Biochemist: The target is a DUF2621 family protein from an Omnitrophica bacterium: MTDPDRIPMKWEEETERKFNIVLEQIPALIRGVAETLVSKKAVRIVREDNRQLVEEKDMVAAFFSETPAGFRKDMIRSLEELGVDYKAYGFNAD

The starting antibody Fv, numbered sequentially along each chain, is: VH: QVHLEESGGGLVKPGGSLRLSCVASGFTFSSYDMSWIRQAPGKGLEWLSYIRSSGSFTSNADSMKGRFTISRDNARSSLYLQVHSLRVEDTAVYYCARHSSDDSTGIYFVDHWGQGTLVTVSS VL: QSALTQPPSASGTPGQRVTISCSGSSSNVELAFVHWYQQLPGTAPKLLIYSNNKRASGVPDRFSGSRSGTSASLAISGLRSEDEADYYCAANDYQEAKAVFGTGTKVTVL

Structural biologist: All the structures and binding effects we discuss come from computation rather than measurement.

Biochemist: The first mutant combines heavy-chain Y50L and R52K with light-chain A32L and K98Y. What do the original residues touch?

Structural biologist: In CDR-H2, Y50 rests on target L29, while R52 hydrogen-bonds to the target's E24 backbone and sits near its positively charged R31. The light-chain pair only graze target V33 and L29. Predicted affinity falls sharply against the starting design, which remains our reference. No reliable pose emerges, so the contacts cannot explain why.

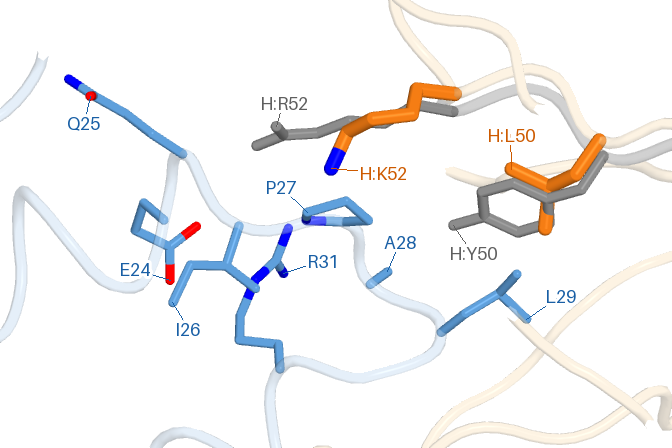
Heavy-chain R52K and Y50L are overlaid on the earlier pose near target E24, L29 and R31, with old side chains gray, new ones orange and target residues blue. Here and below, any dashes link polar atoms that lie close in one sampled model; the text counts only contacts that most of the models share.

Biochemist: What about heavy-chain G106R with light-chain L31I, A32L and K98T?

Structural biologist: Heavy-chain G106 skims target G32. Light-chain L31 lies against target L37, with A32 and K98 still marginal. The modelled interaction gets much weaker. The arginine forms a salt bridge with target E35 and the new leucine meets target V33, but the isoleucine loses L37. That lost hydrophobic contact may contribute.

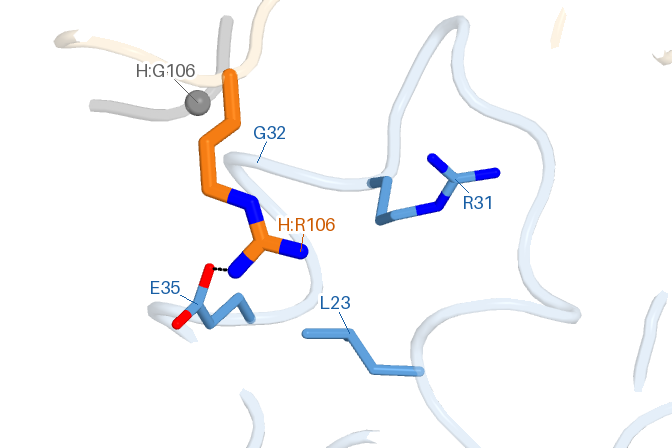
Heavy-chain G106R is shown with target R31, G32 and E35.

Biochemist: And heavy-chain H99V and G106Y with light-chain Y94M and A97L?

Structural biologist: The heavy-chain pair brush target L29 and G32. In CDR-L3, Y94 nestles against target I30, V33, A34, L37 and P68 and hydrogen-bonds to the E66 backbone, while the binder's A97 meets target I30 and F71. This set is predicted to diminish binding greatly, and leaves no trustworthy pose. Losing so well-connected a tyrosine is a plausible cause.

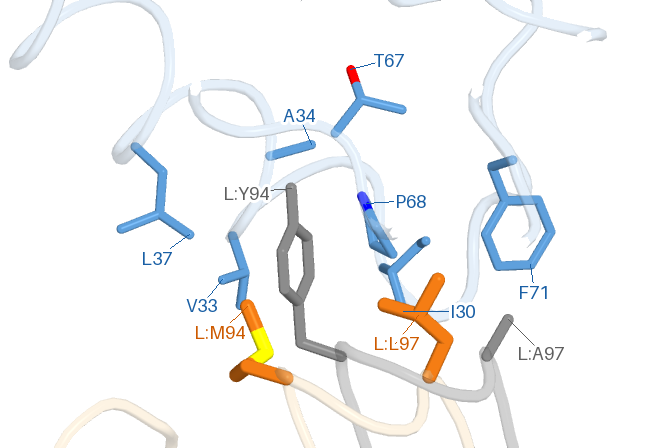
Light-chain Y94M and A97L are superimposed on the earlier pose near target I30, V33, P68 and F71.

Biochemist: Suppose we take heavy-chain G106S with light-chain D93N, Y94F and Q95D?

Structural biologist: Besides the glycine and tyrosine just described, that changes light-chain D93, at the fringe of target I30, and Q95, which leans on target P68. Predicted affinity falls steeply, and the placement is uncertain. Phenylalanine keeps the ring without the hydroxyl, but the accompanying swaps could also be responsible.

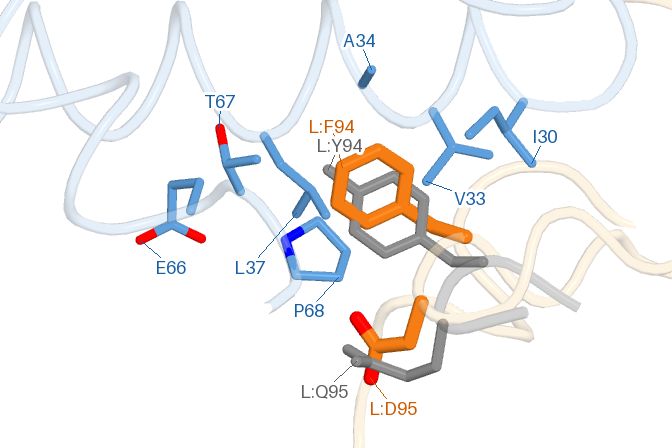
Light-chain Y94F and Q95D appear with target V33, L37, E66 and P68.

Biochemist: How about heavy-chain H99L, G106L and Y108I with light-chain Y94W?

Structural biologist: The newly varied position is Y108 in CDR-H3, which contacts target A28; the others touch what they did before. The modelled interaction gets far weaker, with no dependable pose. Tryptophan may fit the tyrosine's site poorly, though its effect is not isolated.

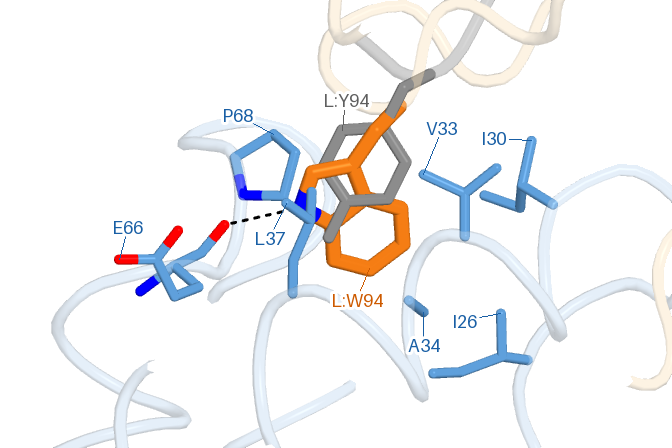
Light-chain Y94W is shown among target I30, V33, L37, E66 and P68.

Biochemist: What happens with heavy-chain G106R, Y108K and F109Y plus light-chain N92L?

Structural biologist: Heavy-chain G106 and Y108 sit by target G32 and A28, and F109 has no persistent contact. Light-chain N92 touches target L29 and hydrogen-bonds to its backbone. Predicted affinity rises, and this mutant becomes the reference.

The leucine gives up the hydrogen bond but keeps a hydrophobic contact with target L29. The arginine lies along target E35 and forms a salt bridge, despite the target's R6 nearby. The lysine only grazes target A28 and L29, and the new tyrosine makes no lasting contact. Heavy-chain R52 and I107 also pick up target A28 and V33, respectively. Better packing may help, but no single swap earns the credit, and the same salt bridge appeared in a losing mutant.

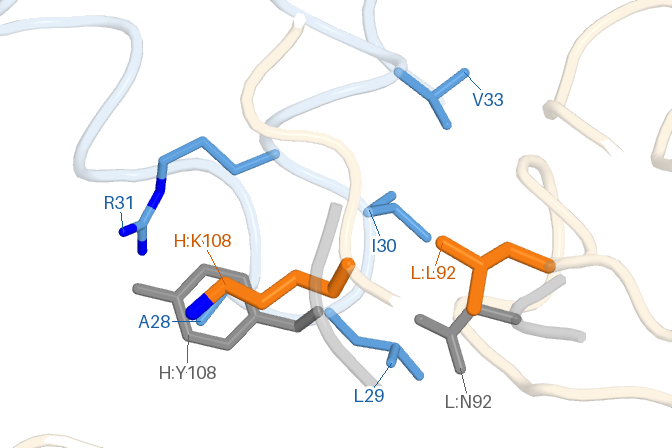
Light-chain N92L and heavy-chain Y108K are shown near target A28, L29 and I30.

Biochemist: What does light-chain Y94F do alone?

Structural biologist: The tyrosine still spans the target's hydrophobic patch and bonds to its E66 backbone. The swap is predicted to diminish binding drastically, and no convincing pose remains. Only the hydroxyl is removed, so I infer that its hydrogen bond anchors the ring. That also fits the earlier losses with methionine and tryptophan, neither of which offers a donor in the same place.

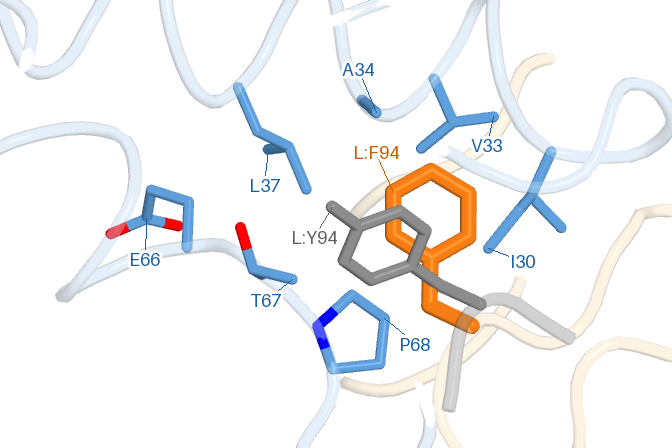
Light-chain Y94F is overlaid on the earlier pose beside target V33, L37, E66 and P68.

Biochemist: Consider heavy-chain D33Q, Y50L and I107P with light-chain L92I.

Structural biologist: Heavy-chain D33 has no stable contact, and I107 covers target G32 and V33. Heavy-chain Y50 and light-chain L92 both press on target L29. Predicted affinity falls a long way, leaving the pose unresolved. Proline could distort CDR-H3, or the altered shapes around target L29 could spoil the fit.

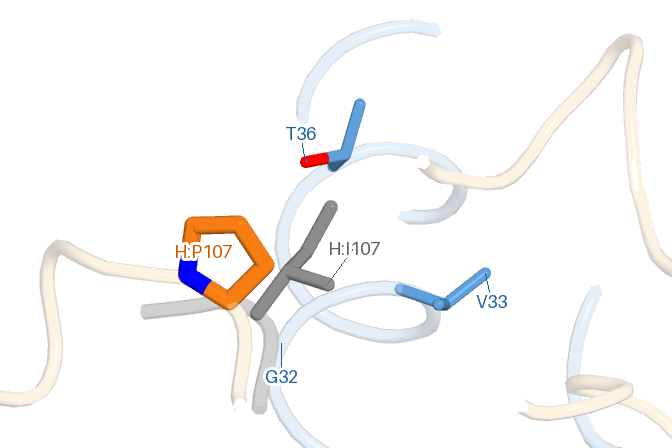
Heavy-chain I107P is placed on the earlier pose near target G32, V33 and T36.

Biochemist: And heavy-chain K108R with light-chain L31Y, L92K and Q95I?

Structural biologist: Heavy-chain K108 brushes target A28 and L29, while the light-chain residues meet target L37, L29 and P68, in that order. The modelled interaction gets much weaker, without a credible pose. Burying a lysine's charge against target L29 could be costly, but that is conjecture.

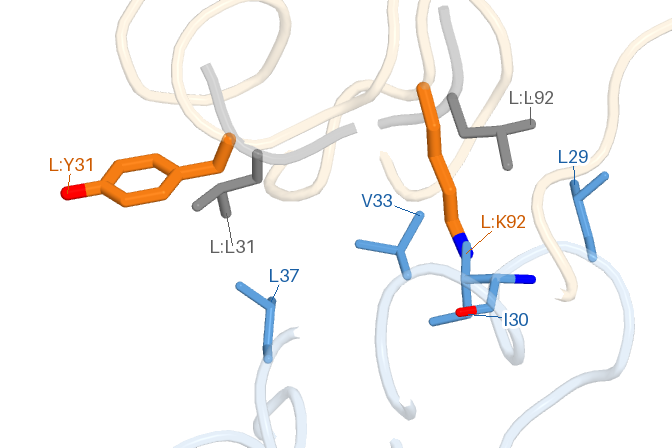
Light-chain L31Y and L92K are superimposed on the earlier pose near target L29, V33 and L37.

Biochemist: What about heavy-chain R52H by itself?

Structural biologist: The arginine touches target A28 and lies near target R31. This swap is predicted to boost binding, and we carry it into the reference. Histidine keeps the A28 contact and, being mostly neutral, probably relieves repulsion from R31. The lysine tried earlier would have kept the positive charge.

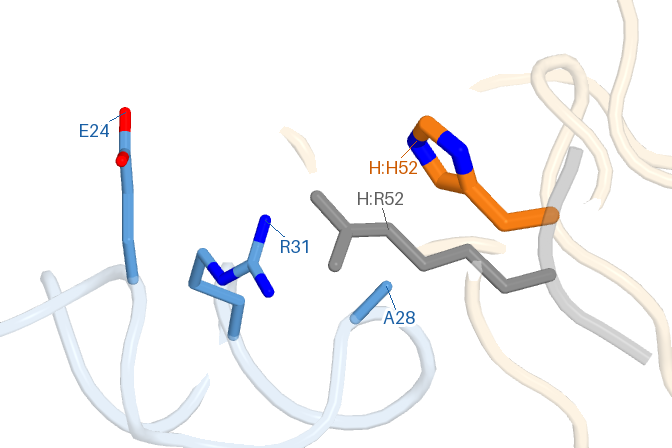
Heavy-chain R52H appears with target E24, A28 and R31.

Biochemist: How does heavy-chain I107V fare with light-chain L92N, K98T and A99V?

Structural biologist: Heavy-chain I107 contacts target G32 and V33. Light-chain L92 rests on target L29, which K98 and A99 only skim. Predicted affinity is essentially unchanged, so the reference stays. Asparagine restores the backbone hydrogen bond to target L29, and light-chain V99 and heavy-chain K108 settle against that residue. Meanwhile heavy-chain V107 loses its hold, and contacts elsewhere with target P27 and A28 slip. The gains and losses may cancel.

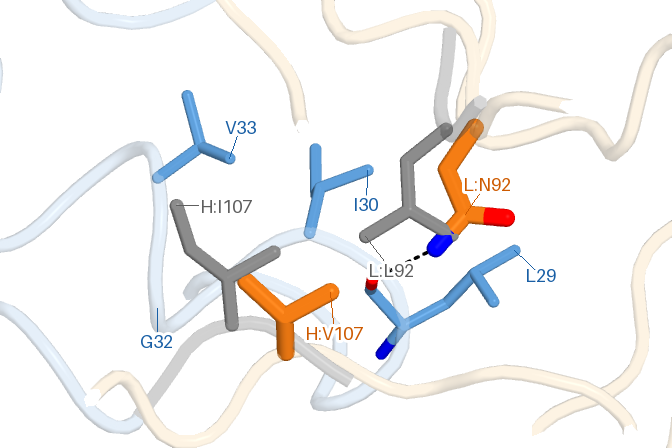
Light-chain L92N and heavy-chain I107V are shown with target L29, G32 and V33.

Biochemist: Take heavy-chain S104D and V110F with light-chain A32L and Q95E.

Structural biologist: Neither heavy-chain residue has a lasting target contact. Light-chain A32 grazes target V33, and Q95 leans on target P68. The modelled interaction gets stronger, making this the reference.

The leucine fills in against target V33, and the glutamate keeps P68 while adding a hydrogen bond to the target's A69 backbone. The new heavy-chain residues still make no steady contact. Heavy-chain R106 trades its salt bridge for packing on target V33 and T36, near the like-charged K40, while heavy-chain H52 and I107 let go of target A28 and V33. The light-chain contacts may explain the gain, although A32L also featured in losing mutants.

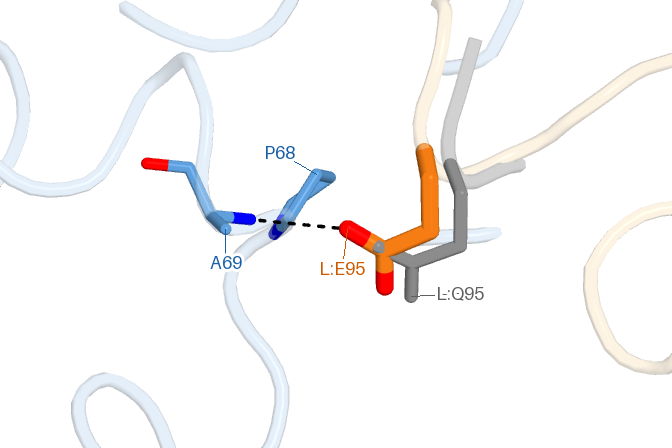
Light-chain Q95E is shown beside target P68 and A69.

Biochemist: What of heavy-chain F57W and R106L with light-chain Y94W and E95P?

Structural biologist: Heavy-chain F57 now lies against target A28 and R31, and R106 against target V33 and T36. The light-chain pair bond to the target backbone at E66 and A69. Predicted affinity falls heavily, and no pose is well supported. Losing both hydrogen bonds is a reasonable suspicion.

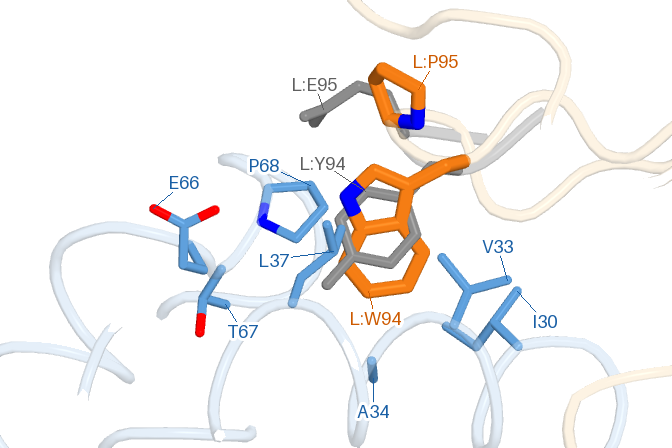
Light-chain Y94W and E95P appear with target V33, L37, E66 and P68.

Biochemist: And heavy-chain F57Y, R106F and K108W with light-chain Y94M?

Structural biologist: Heavy-chain K108 now rests on target L29, and the others have the contacts just described. The combination is predicted to diminish binding severely. Methionine keeps target I30, V33 and A34 but loses L37, P68 and the E66 bond, probably a major cost. The new heavy-chain tyrosine meets target P27 and A28, the phenylalanine meets G32, and the tryptophan only brushes V33. Light-chain A97 also loses target F71.

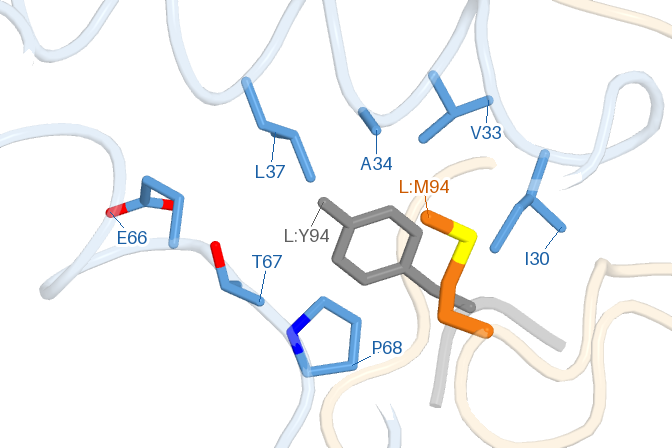
Light-chain Y94M is shown among target I30, V33, A34, L37, E66 and P68.

Biochemist: What about heavy-chain F57D with light-chain D93W, Y94V and A97M?

Structural biologist: Heavy-chain F57 and light-chain Y94 sit as before. Light-chain D93 skims target I30, and A97 contacts target P27, I30 and F71. The modelled interaction gets weaker, so the reference stands. Aspartate gains a salt bridge to target R31 and a hydrogen bond to the A28 backbone, while heavy-chain R106 returns to target E35. Tryptophan and methionine touch what their predecessors did. Valine retains much of the tyrosine's packing but loses target A34 and the E66 bond, which may outweigh the gains.

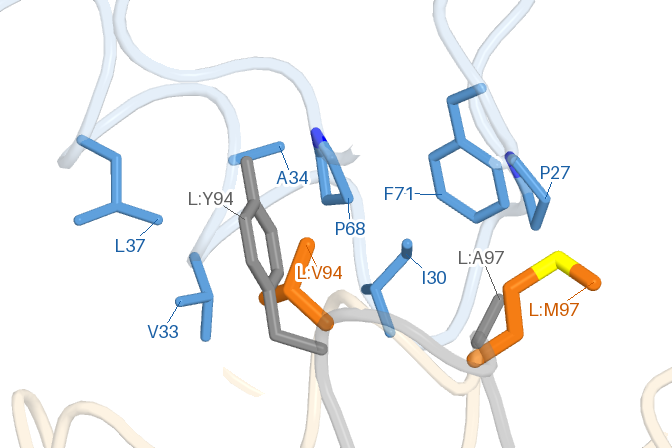
Light-chain Y94V and A97M are shown with target P27, I30, V33, P68 and F71.

Biochemist: Which design comes out best overall?

Structural biologist: The one carrying heavy-chain R52H, S104D, G106R, Y108K, F109Y and V110F with light-chain A32L, N92L and Q95E. Its predicted affinity is far above the starting design's, and its interface is modelled with confidence: VH: QVHLEESGGGLVKPGGSLRLSCVASGFTFSSYDMSWIRQAPGKGLEWLSYIHSSGSFTSNADSMKGRFTISRDNARSSLYLQVHSLRVEDTAVYYCARHSSDDDTRIKYFDHWGQGTLVTVSS VL: QSALTQPPSASGTPGQRVTISCSGSSSNVELLFVHWYQQLPGTAPKLLIYSNNKRASGVPDRFSGSRSGTSASLAISGLRSEDEADYYCAALDYEEAKAVFGTGTKVTVL

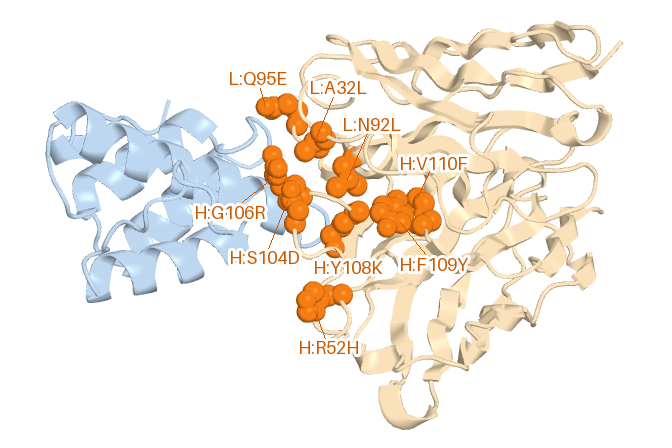
The final complex shows the target in pale blue and the binder in pale orange, with side chains that differ from the start as orange spheres.

Biochemist: So what does this target want from a binder?

Structural biologist: The predictions favor hydrophobic cover of its P27–L37 stretch, plus hydrogen bonds to its backbone at E66 and A69. The clearest preferences are tyrosine at light-chain 94 and histidine over arginine at heavy-chain 52.

The rest comes from grouped swaps and modelled contacts, so it is less certain. Target L29 suits a nonpolar surround from heavy-chain W47, Y50 and the stem of K108, plus light-chain L92. Leucines at light-chain 31 and 32 cover target L37 and V33, and a small alanine at 97 fits against target P27, I30 and F71. Light-chain E95 supplies the A69 bond, while heavy-chain F57 and R106 pack along the target's A28–T36 segment.

The predictions argue against removing the hydroxyl of light-chain Y94, placing positive charge beside target R31, or counting on a new salt bridge to make up for lost contacts.